# Antibody Fv designs against a bAvd family protein

The target is a diversity-generating retroelement protein of the bAvd family, from Hyellaceae.

Target sequence: MQDFTQLKVWQKAHSFTVNLYKMTADFPSEEKFGLTNQIRRASVSIESNLAEGCGRNGDFGRSTFAGNPQITPSEFSRFVDLAQGSAYEVRCQLFIARDLGYLSVDKFDLLVGKIDEISRMMIAFQKKLKADS

Starting Fv, numbered sequentially along each chain: VH: EVQLVESGGGLVQPGGSLRLSCAASGYTFTDHDINWVRQAPGKGLEWVGRIDPKDGTTQYSGKFKGRFTISADTSKNTAYLQMNSLRAEDTAVYYCARDDRFLLGVMEVWGQGTLVTVSS VL: DIQMTQSPSSLSASVGDRVTITCRSSQSLSDSNGNSFLEWYQQKPGKAPKLLIYKTSNLQSGVPSRFSGSGSGTDFTLTISSLQPEDFATYYCFQSSPNTGTFGQGTKVEIK

The predicted pose of the binder on its target:
Amino acid sequence: MQDFTQLKVWQKAHSFTVNLYKMTADFPSEEKFGLTNQIRRASVSIESNLAEGCGRNGDFGRSTFAGNPQITPSEFSRFVDLAQGSAYEVRCQLFIARDLGYLSVDKFDLLVGKIDEISRMMIAFQKKLKADS
Amino acid sequence: EVQLVESGGGLVQPGGSLRLSCAASGYTFTDHDINWVRQAPGKGLEWVGRIDPKDGTTQYSGKFKGRFTISADTSKNTAYLQMNSLRAEDTAVYYCARDDRFLLGVMEVWGQGTLVTVSS
Amino acid sequence: DIQMTQSPSSLSASVGDRVTITCRSSQSLSDSNGNSFLEWYQQKPGKAPKLLIYKTSNLQSGVPSRFSGSGSGTDFTLTISSLQPEDFATYYCFQSSPNTGTFGQGTKVEIK
């Protein structure tokens, strides 16, 4: 049902995305289709790629109950790479938001701290996946 | 060697409070969630809740929400279970257990347990 | 919340027997890809539980290959292919999805 929900880094990414939506709700309306949209999409991409890595078999769309091939650690690692790229994009956009005055220093520090934690978790997870492949 | 050691159990009267400790060693404390699990004498296992020591995020079984509080002190590599308004049915051995680094609920390492007896 | 029901509550068996324990959840534990997150724990009297199986069918390191897990949806099985003297214990299933943990009530395996 929800194998990615048992993955700790997915839970952290999901919580981050929810907080980001709340903290970007007060961004200027002229950013609705600009920075606000871009940072939210990048944040959603983190957790979506992690979920996709959990859910795919070797052909990226099928698994069977009878124990047919699931996604390999190497294939999962590719989705972690994509998630990591999106985390770096969010990090960049947080600096933009701070320097434009959309985020207070305290909110910026909180969000950067959380995205950096997610990035470190993904690096460690990827190392485990490569050791297992 | 990874170890978890519970302490702080003992005899307490109904309505009282008690704080259990789970001292962790042999690994990076903030890399793994800590669960509390209890077992009443002659009964099955019951999950109480867990904490992520890195940021203090907790989850609780609905049965214990409001009376029990889980916390962690990263400077001491110790998780805590604060139990308030204790009742006779809270008499149990309380275990702490560490999750796998990446999977929640996969409790790889367990402490020995500490007995809490709630009796007048 | 998800309820977990084990069957049987207890059983008696002899060394060498094949033992099957079932666990049923009140809601599906399988994702759309058929993956399920259910753990099995073993507990001997006076000892802490020990992880045997994670994610339905994966054997924890150091656990003998006579233990196996299977299942999907709401129905899960722990099998001991040839019971050994050290396997007389109580067995628990456990799930922690969507974010709260639930143990089954336990199955006690006793010497016949």

Structures and binding changes alike are computed predictions, not laboratory measurements.

## 1. Heavy V106S, light S30Y and D31E

The variant with heavy V106S and light S30Y and D31E is predicted to bind far less strongly than the starting sequence. Heavy Val106 grazes target Gln6 and light Ser30 grazes target Met1 and Gln2, while light Asp31 rests against target Met1, near the like-charged Asp3. Glutamate keeps that charge and tyrosine adds bulk, but no reliable complex emerges to show whether either matters.

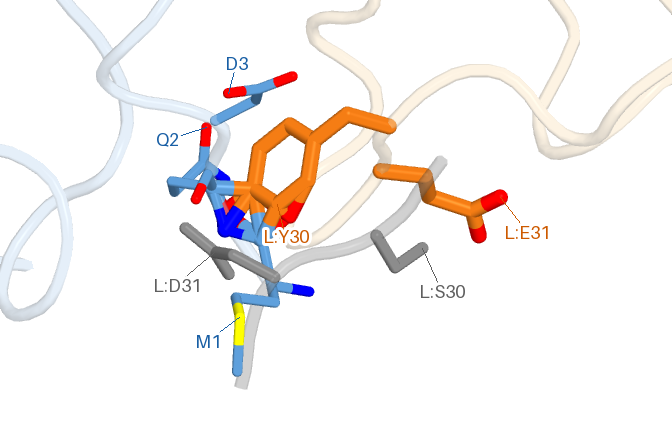
Light S30Y and D31E near target Met1, Gln2 and Asp3, with old side chains gray, new ones orange and target residues blue. The close-ups each come from a single predicted structure, whose polar contacts are dashed; the text goes by what most predictions agree on, which may be fewer bonds.

## 2. Heavy R101G, light E39S

With heavy R101G and light E39S, predicted affinity falls sharply. Heavy Arg101 only brushes target Lys8 and Ala124, and light Glu39 brushes target Gln6. Such faint contacts do not explain why the binding mode becomes uncertain, though glycine may loosen CDR-H3.

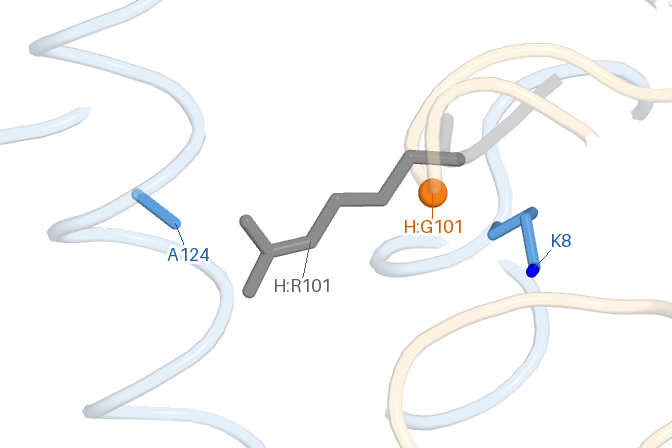
Heavy R101G beside target Lys8 and Ala124.

## 3. Heavy F102V, light E39L

The design with heavy F102V and light E39L is expected to bind much less avidly than the parent sequence. Heavy Phe102 lies against target Ala124, Phe125 and Lys128 and forms a backbone hydrogen bond with Lys8. No dependable pose remains. Valine may be too small for this surface, although light Glu39 is also replaced.

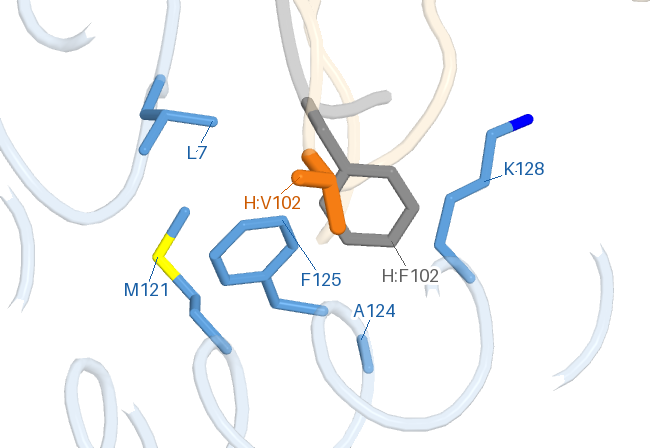
Heavy F102V with target Leu7, Met121, Ala124, Phe125 and Lys128.

## 4. Heavy R101Q, light S36N and F37Y

The computed effect of heavy R101Q with light S36N and F37Y is unfavorable for binding. Light Tyr37 keeps phenylalanine's packing against target Asp3 and Gln6 and adds a hydrogen bond to the Asp3 backbone. However, the pose shifts and light Asp31 leaves target Met1. Heavy Gln101 grazes the same residues as arginine, and light position 36 still has no steady contact.

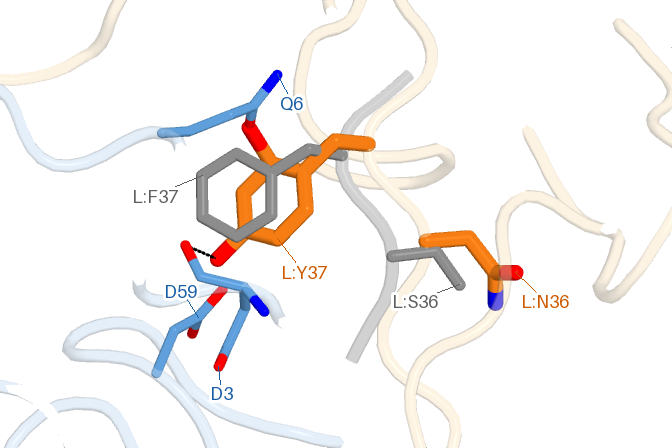
Light F37Y and S36N near target Asp3, Gln6 and Asp59.

## 5. Heavy D52W, light N99S

The variant with heavy D52W and light N99S is predicted to bind far more weakly. Heavy Asp52 in CDR-H2 forms salt bridges with target Lys8 and Lys12, whereas light Asn99 merely skims target Gln11. Bulky, neutral tryptophan cannot replace those bridges, which may be why no credible pose is found.

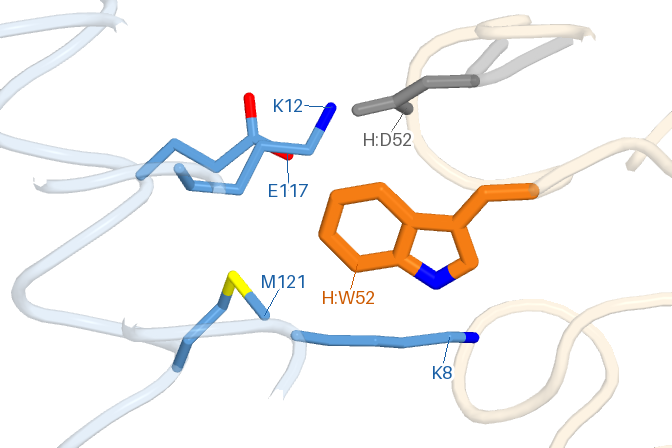
Heavy D52W with target Lys8, Lys12, Glu117 and Met121.

## 6. Heavy D52S, light S30D

With heavy D52S and light S30D, modelled affinity drops steeply, and the complex is again uncertain. Serine is small, so lost charge explains both heavy Asp52 replacements better than crowding does. Light S30D, which adds an acid near the target's N-terminus, may also contribute.

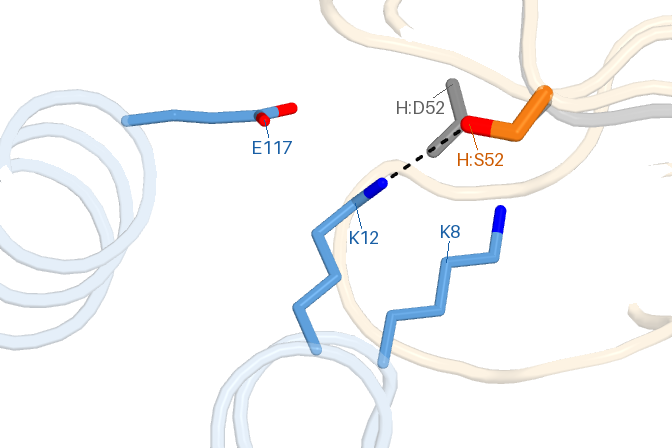
Heavy D52S beside target Lys8, Lys12 and Glu117.

## 7. Light D31S and S97P

The light D31S and S97P design is predicted to bind more avidly than the parent sequence. Light Ser31 gives up aspartate's packing against target Met1 and has no steady contact, but it removes a negative charge near target Asp3. Relief of that repulsion is a plausible cause. Light Pro97 grazes target Gln6 as well as Gln2, and heavy Asp55 no longer lies close to target Glu117. Both substitutions enter the parent sequence.

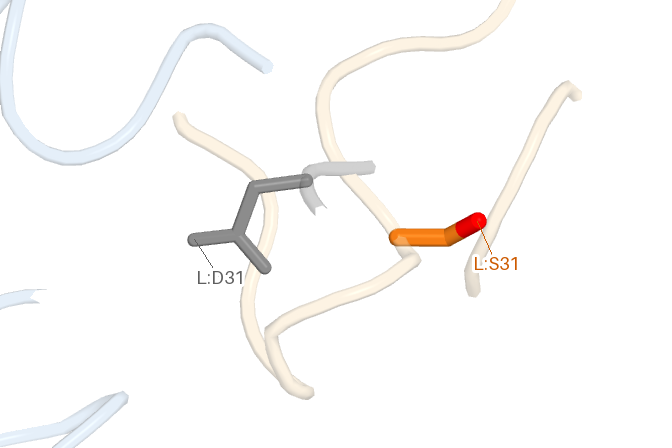
Light D31S, with the old binder laid onto the new pose and no target residue close enough to draw.

## 8. Heavy T57D, L104I and V106L

The predicted effect of heavy T57D, L104I and V106L is favorable for binding. Heavy Thr57 only brushes target Lys12, whereas Asp57 forms a salt bridge with it. Heavy Ile104 keeps the backbone pairing with target Gln6, adds another hydrogen bond to it, and packs against Lys8 and Gln11 instead of Gln6 and Lys8. Heavy Leu106 just reaches target Gln6. The added charge pair may help, but its share is not isolated. All three substitutions are carried forward.

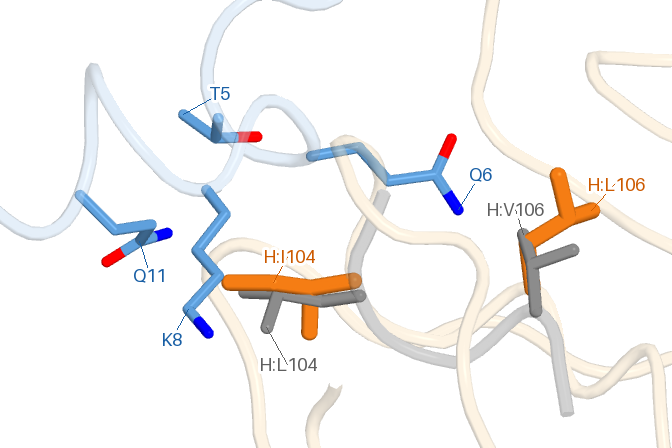
Heavy L104I and V106L with target Thr5, Gln6, Lys8 and Gln11.

## 9. Heavy R101V and L106N, light L29H

The variant with heavy R101V and L106N and light L29H is expected to bind much less strongly. Heavy Val101 no longer reaches target Ala124, while heavy Asn106 and light Pro97 lose contact or packing with target Gln6. Neither residue at light position 29 makes steady contact. These small changes do not readily explain so large a decline.

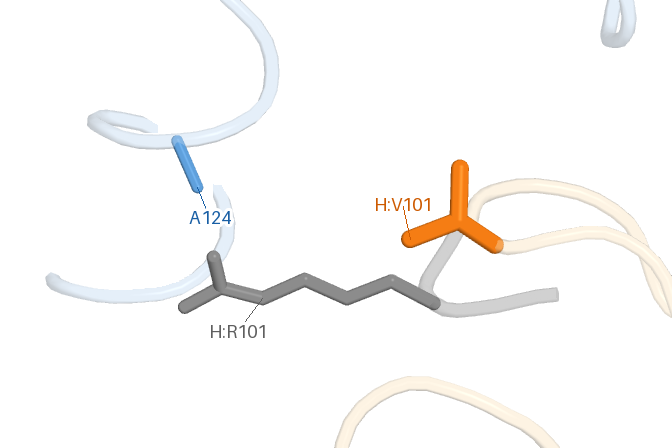
Heavy R101V beside target Ala124.

## 10. Heavy K54D, light S96A and G101A

With heavy K54D and light S96A and G101A, predicted affinity rises. Heavy position 54 trades a salt bridge with target Glu117 for one with Arg120, and heavy Asp55 gains a bridge to target Lys114. Together these may offset having heavy Asp52, Asp54 and Asp55 near the acidic Glu117.

Light Ala96 gains a backbone hydrogen bond to target Gln6, while light Ala101 makes no steady contact. Heavy Leu103 loses its packing against target Gln6, and heavy Ile104 loses a hydrogen bond to Gln6 and its packing against Lys8. All three substitutions join the parent sequence.

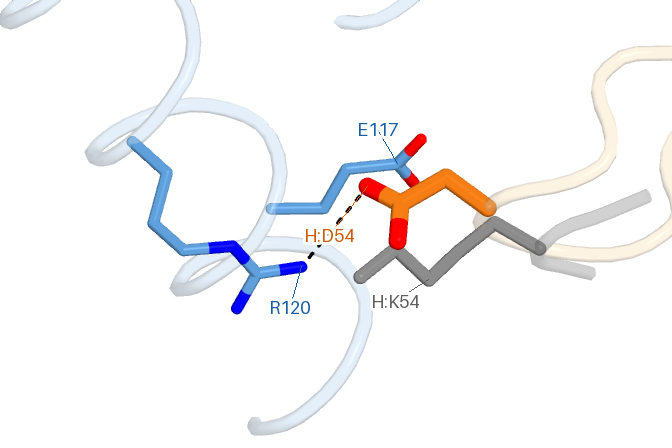
Heavy K54D with target Glu117 and Arg120.

## 11. Heavy D33S and E108Q, light P97E

The design with heavy D33S and E108Q and light P97E is predicted to bind far less avidly than the parent sequence. Neutralizing heavy Asp33 and Glu108 removes salt bridges to target Lys8 and Arg62, respectively. Light Glu97, like proline, only grazes target Gln6. The pose shifts, costing heavy Asp52 its bridge to target Lys8 and heavy Asp57 its bridges to Lys12 and Lys114. New contacts, including a bridge from heavy Asp99 to target Lys8, apparently cannot compensate.

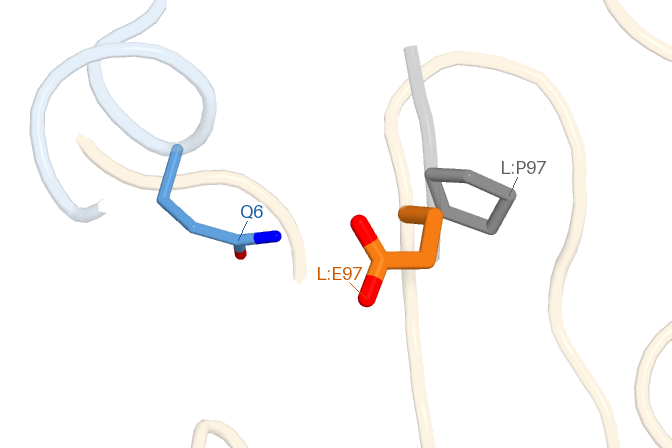
Light P97E beside target Gln6.

## 12. Heavy D52K and R101W, light L29Q

The computed effect of heavy D52K and R101W with light L29Q is strongly unfavorable for binding, and no convincing pose results. Heavy Lys52 puts a positive charge where aspartate pairs with target Lys8 and Lys12, so repulsion is plausible. The design also adds bulk at heavy position 101 and replaces light Leu29, which now packs against target Gln2.

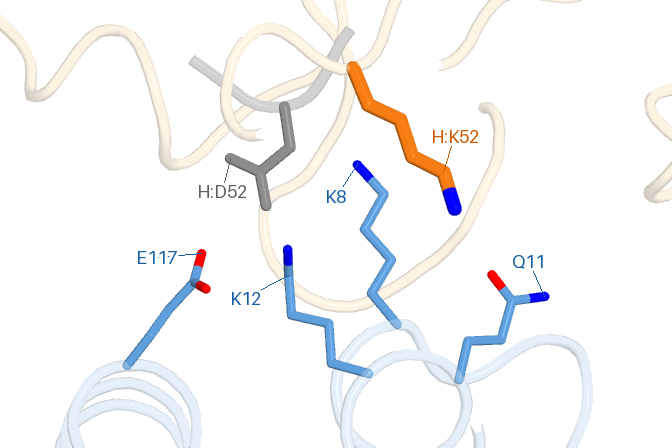
Heavy D52K with target Lys8, Gln11, Lys12 and Glu117.

## 13. Heavy D57Y, light L29M and N33H

The variant with heavy D57Y and light L29M and N33H is predicted to bind far less tightly. Heavy Tyr57 only skims target Lys12, forfeiting the salt bridges to Lys12 and Lys114. Light Met29 leaves target Gln2, and light His33 exchanges a hydrogen bond to the target Gly58 backbone for faint contact with Asp3 and Thr5. In the shifted pose, heavy Leu103 and Ile104 recover some contacts, but light Ser32, Phe37 and Ala96 lose others.

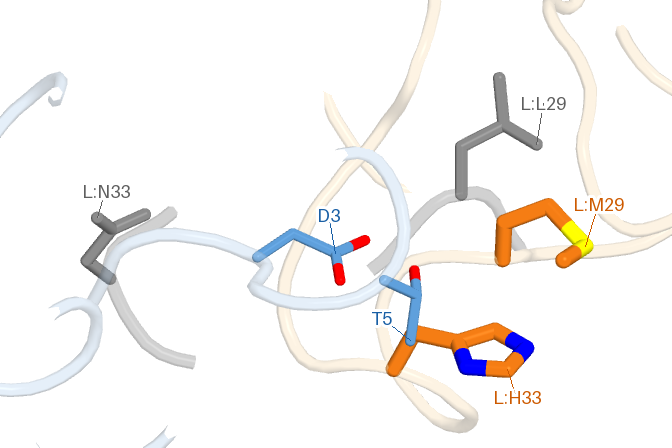
Light N33H and L29M near target Asp3 and Thr5, with the old binder laid onto the new pose.

## 14. Heavy D54N, light L29F

With heavy D54N and light L29F, expected affinity falls. Heavy Asn54 hydrogen-bonds to target Glu117 but loses the Arg120 salt bridge, suggesting that the bridge may be worth the nearby repulsion. Light Phe29 also loses target Gln2, so the cause is not isolated. The pose shifts, separating light Ser32 from target Asp3 and light Phe37 from target Phe60.

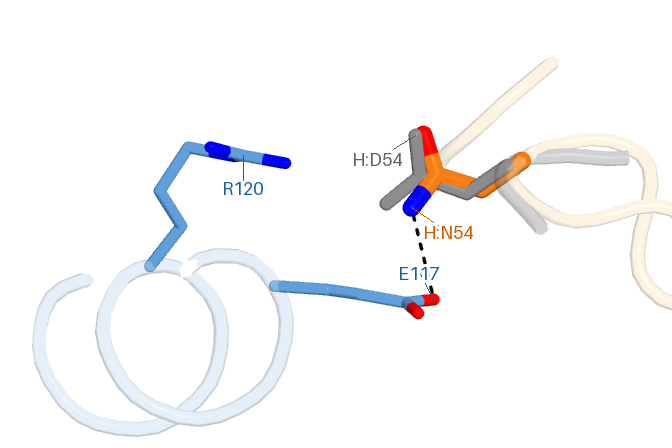
Heavy D54N with target Glu117 and Arg120.

## 15. Heavy F102L, L106R and E108P

The heavy F102L, L106R and E108P design is expected to bind much less avidly than the parent sequence. Heavy Leu106 now packs against target Arg62, and heavy Glu108 forms a salt bridge with it. The substitutions bring in a like charge, remove the acid and take away the heavy Phe102 ring. With no trustworthy pose, these effects cannot be separated.

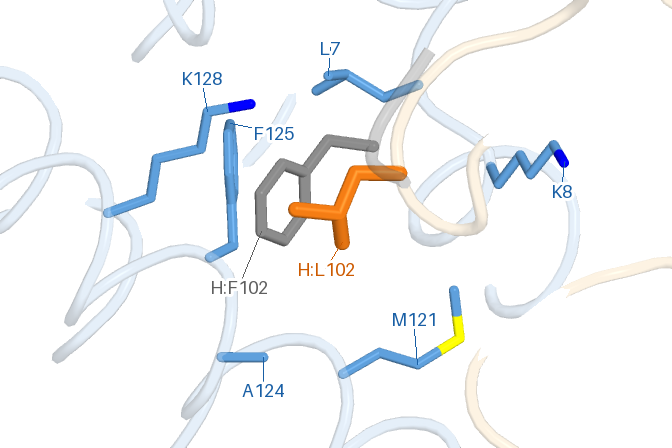
Heavy F102L with target Leu7, Lys8, Met121, Ala124, Phe125 and Lys128.

## What the predictions favor

Design 10 is the best overall, with a confidently modelled interface and far stronger predicted binding than the start. It carries heavy K54D, T57D, L104I and V106L and light D31S, S96A, S97P and G101A.

Final sequence: VH: EVQLVESGGGLVQPGGSLRLSCAASGYTFTDHDINWVRQAPGKGLEWVGRIDPDDGDTQYSGKFKGRFTISADTSKNTAYLQMNSLRAEDTAVYYCARDDRFLIGLMEVWGQGTLVTVSS VL: DIQMTQSPSSLSASVGDRVTITCRSSQSLSSSNGNSFLEWYQQKPGKAPKLLIYKTSNLQSGVPSRFSGSGSGTDFTLTISSLQPEDFATYYCFQAPPNTATFGQGTKVEIK

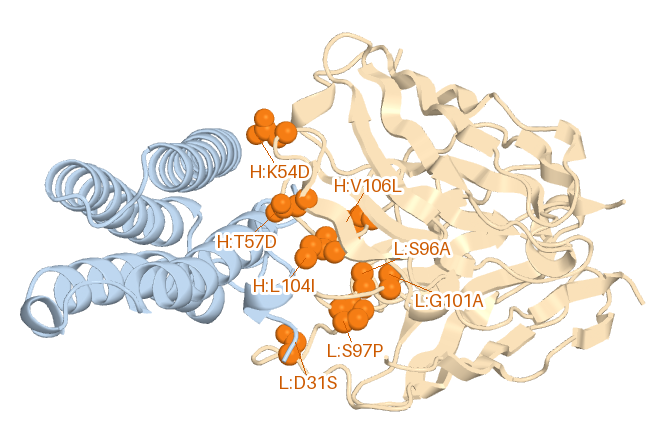
The final complex, with the target pale blue, the binder pale orange and side chains that differ from the start as orange spheres.

Every design combines substitutions, so preferences at single positions are inferences. The predictions favor acids at heavy positions 33, 52, 54, 55 and 57, facing target Lys8, Lys12, Lys114 and Arg120, and at heavy 100 and 108, facing target Arg62. In CDR-H3 they favor an aromatic ring at 102 against target Ala124, Phe125 and Lys128, with aliphatic side chains at 103, 104 and 106.

On the light chain, small neutral polar residues at 30 to 33 suit target Gln2, Asp3 and Gly58. Light Leu29 and Phe37 supply packing, and light Lys55 pairs with target Asp59.

The predictions argue against removing the heavy-chain acids, shrinking heavy Phe102 or placing an acid at light 31 near target Asp3. Replacing heavy Arg101 or light Glu39 also warrants caution, since every design that does so fares worse, even though their direct contacts are faint.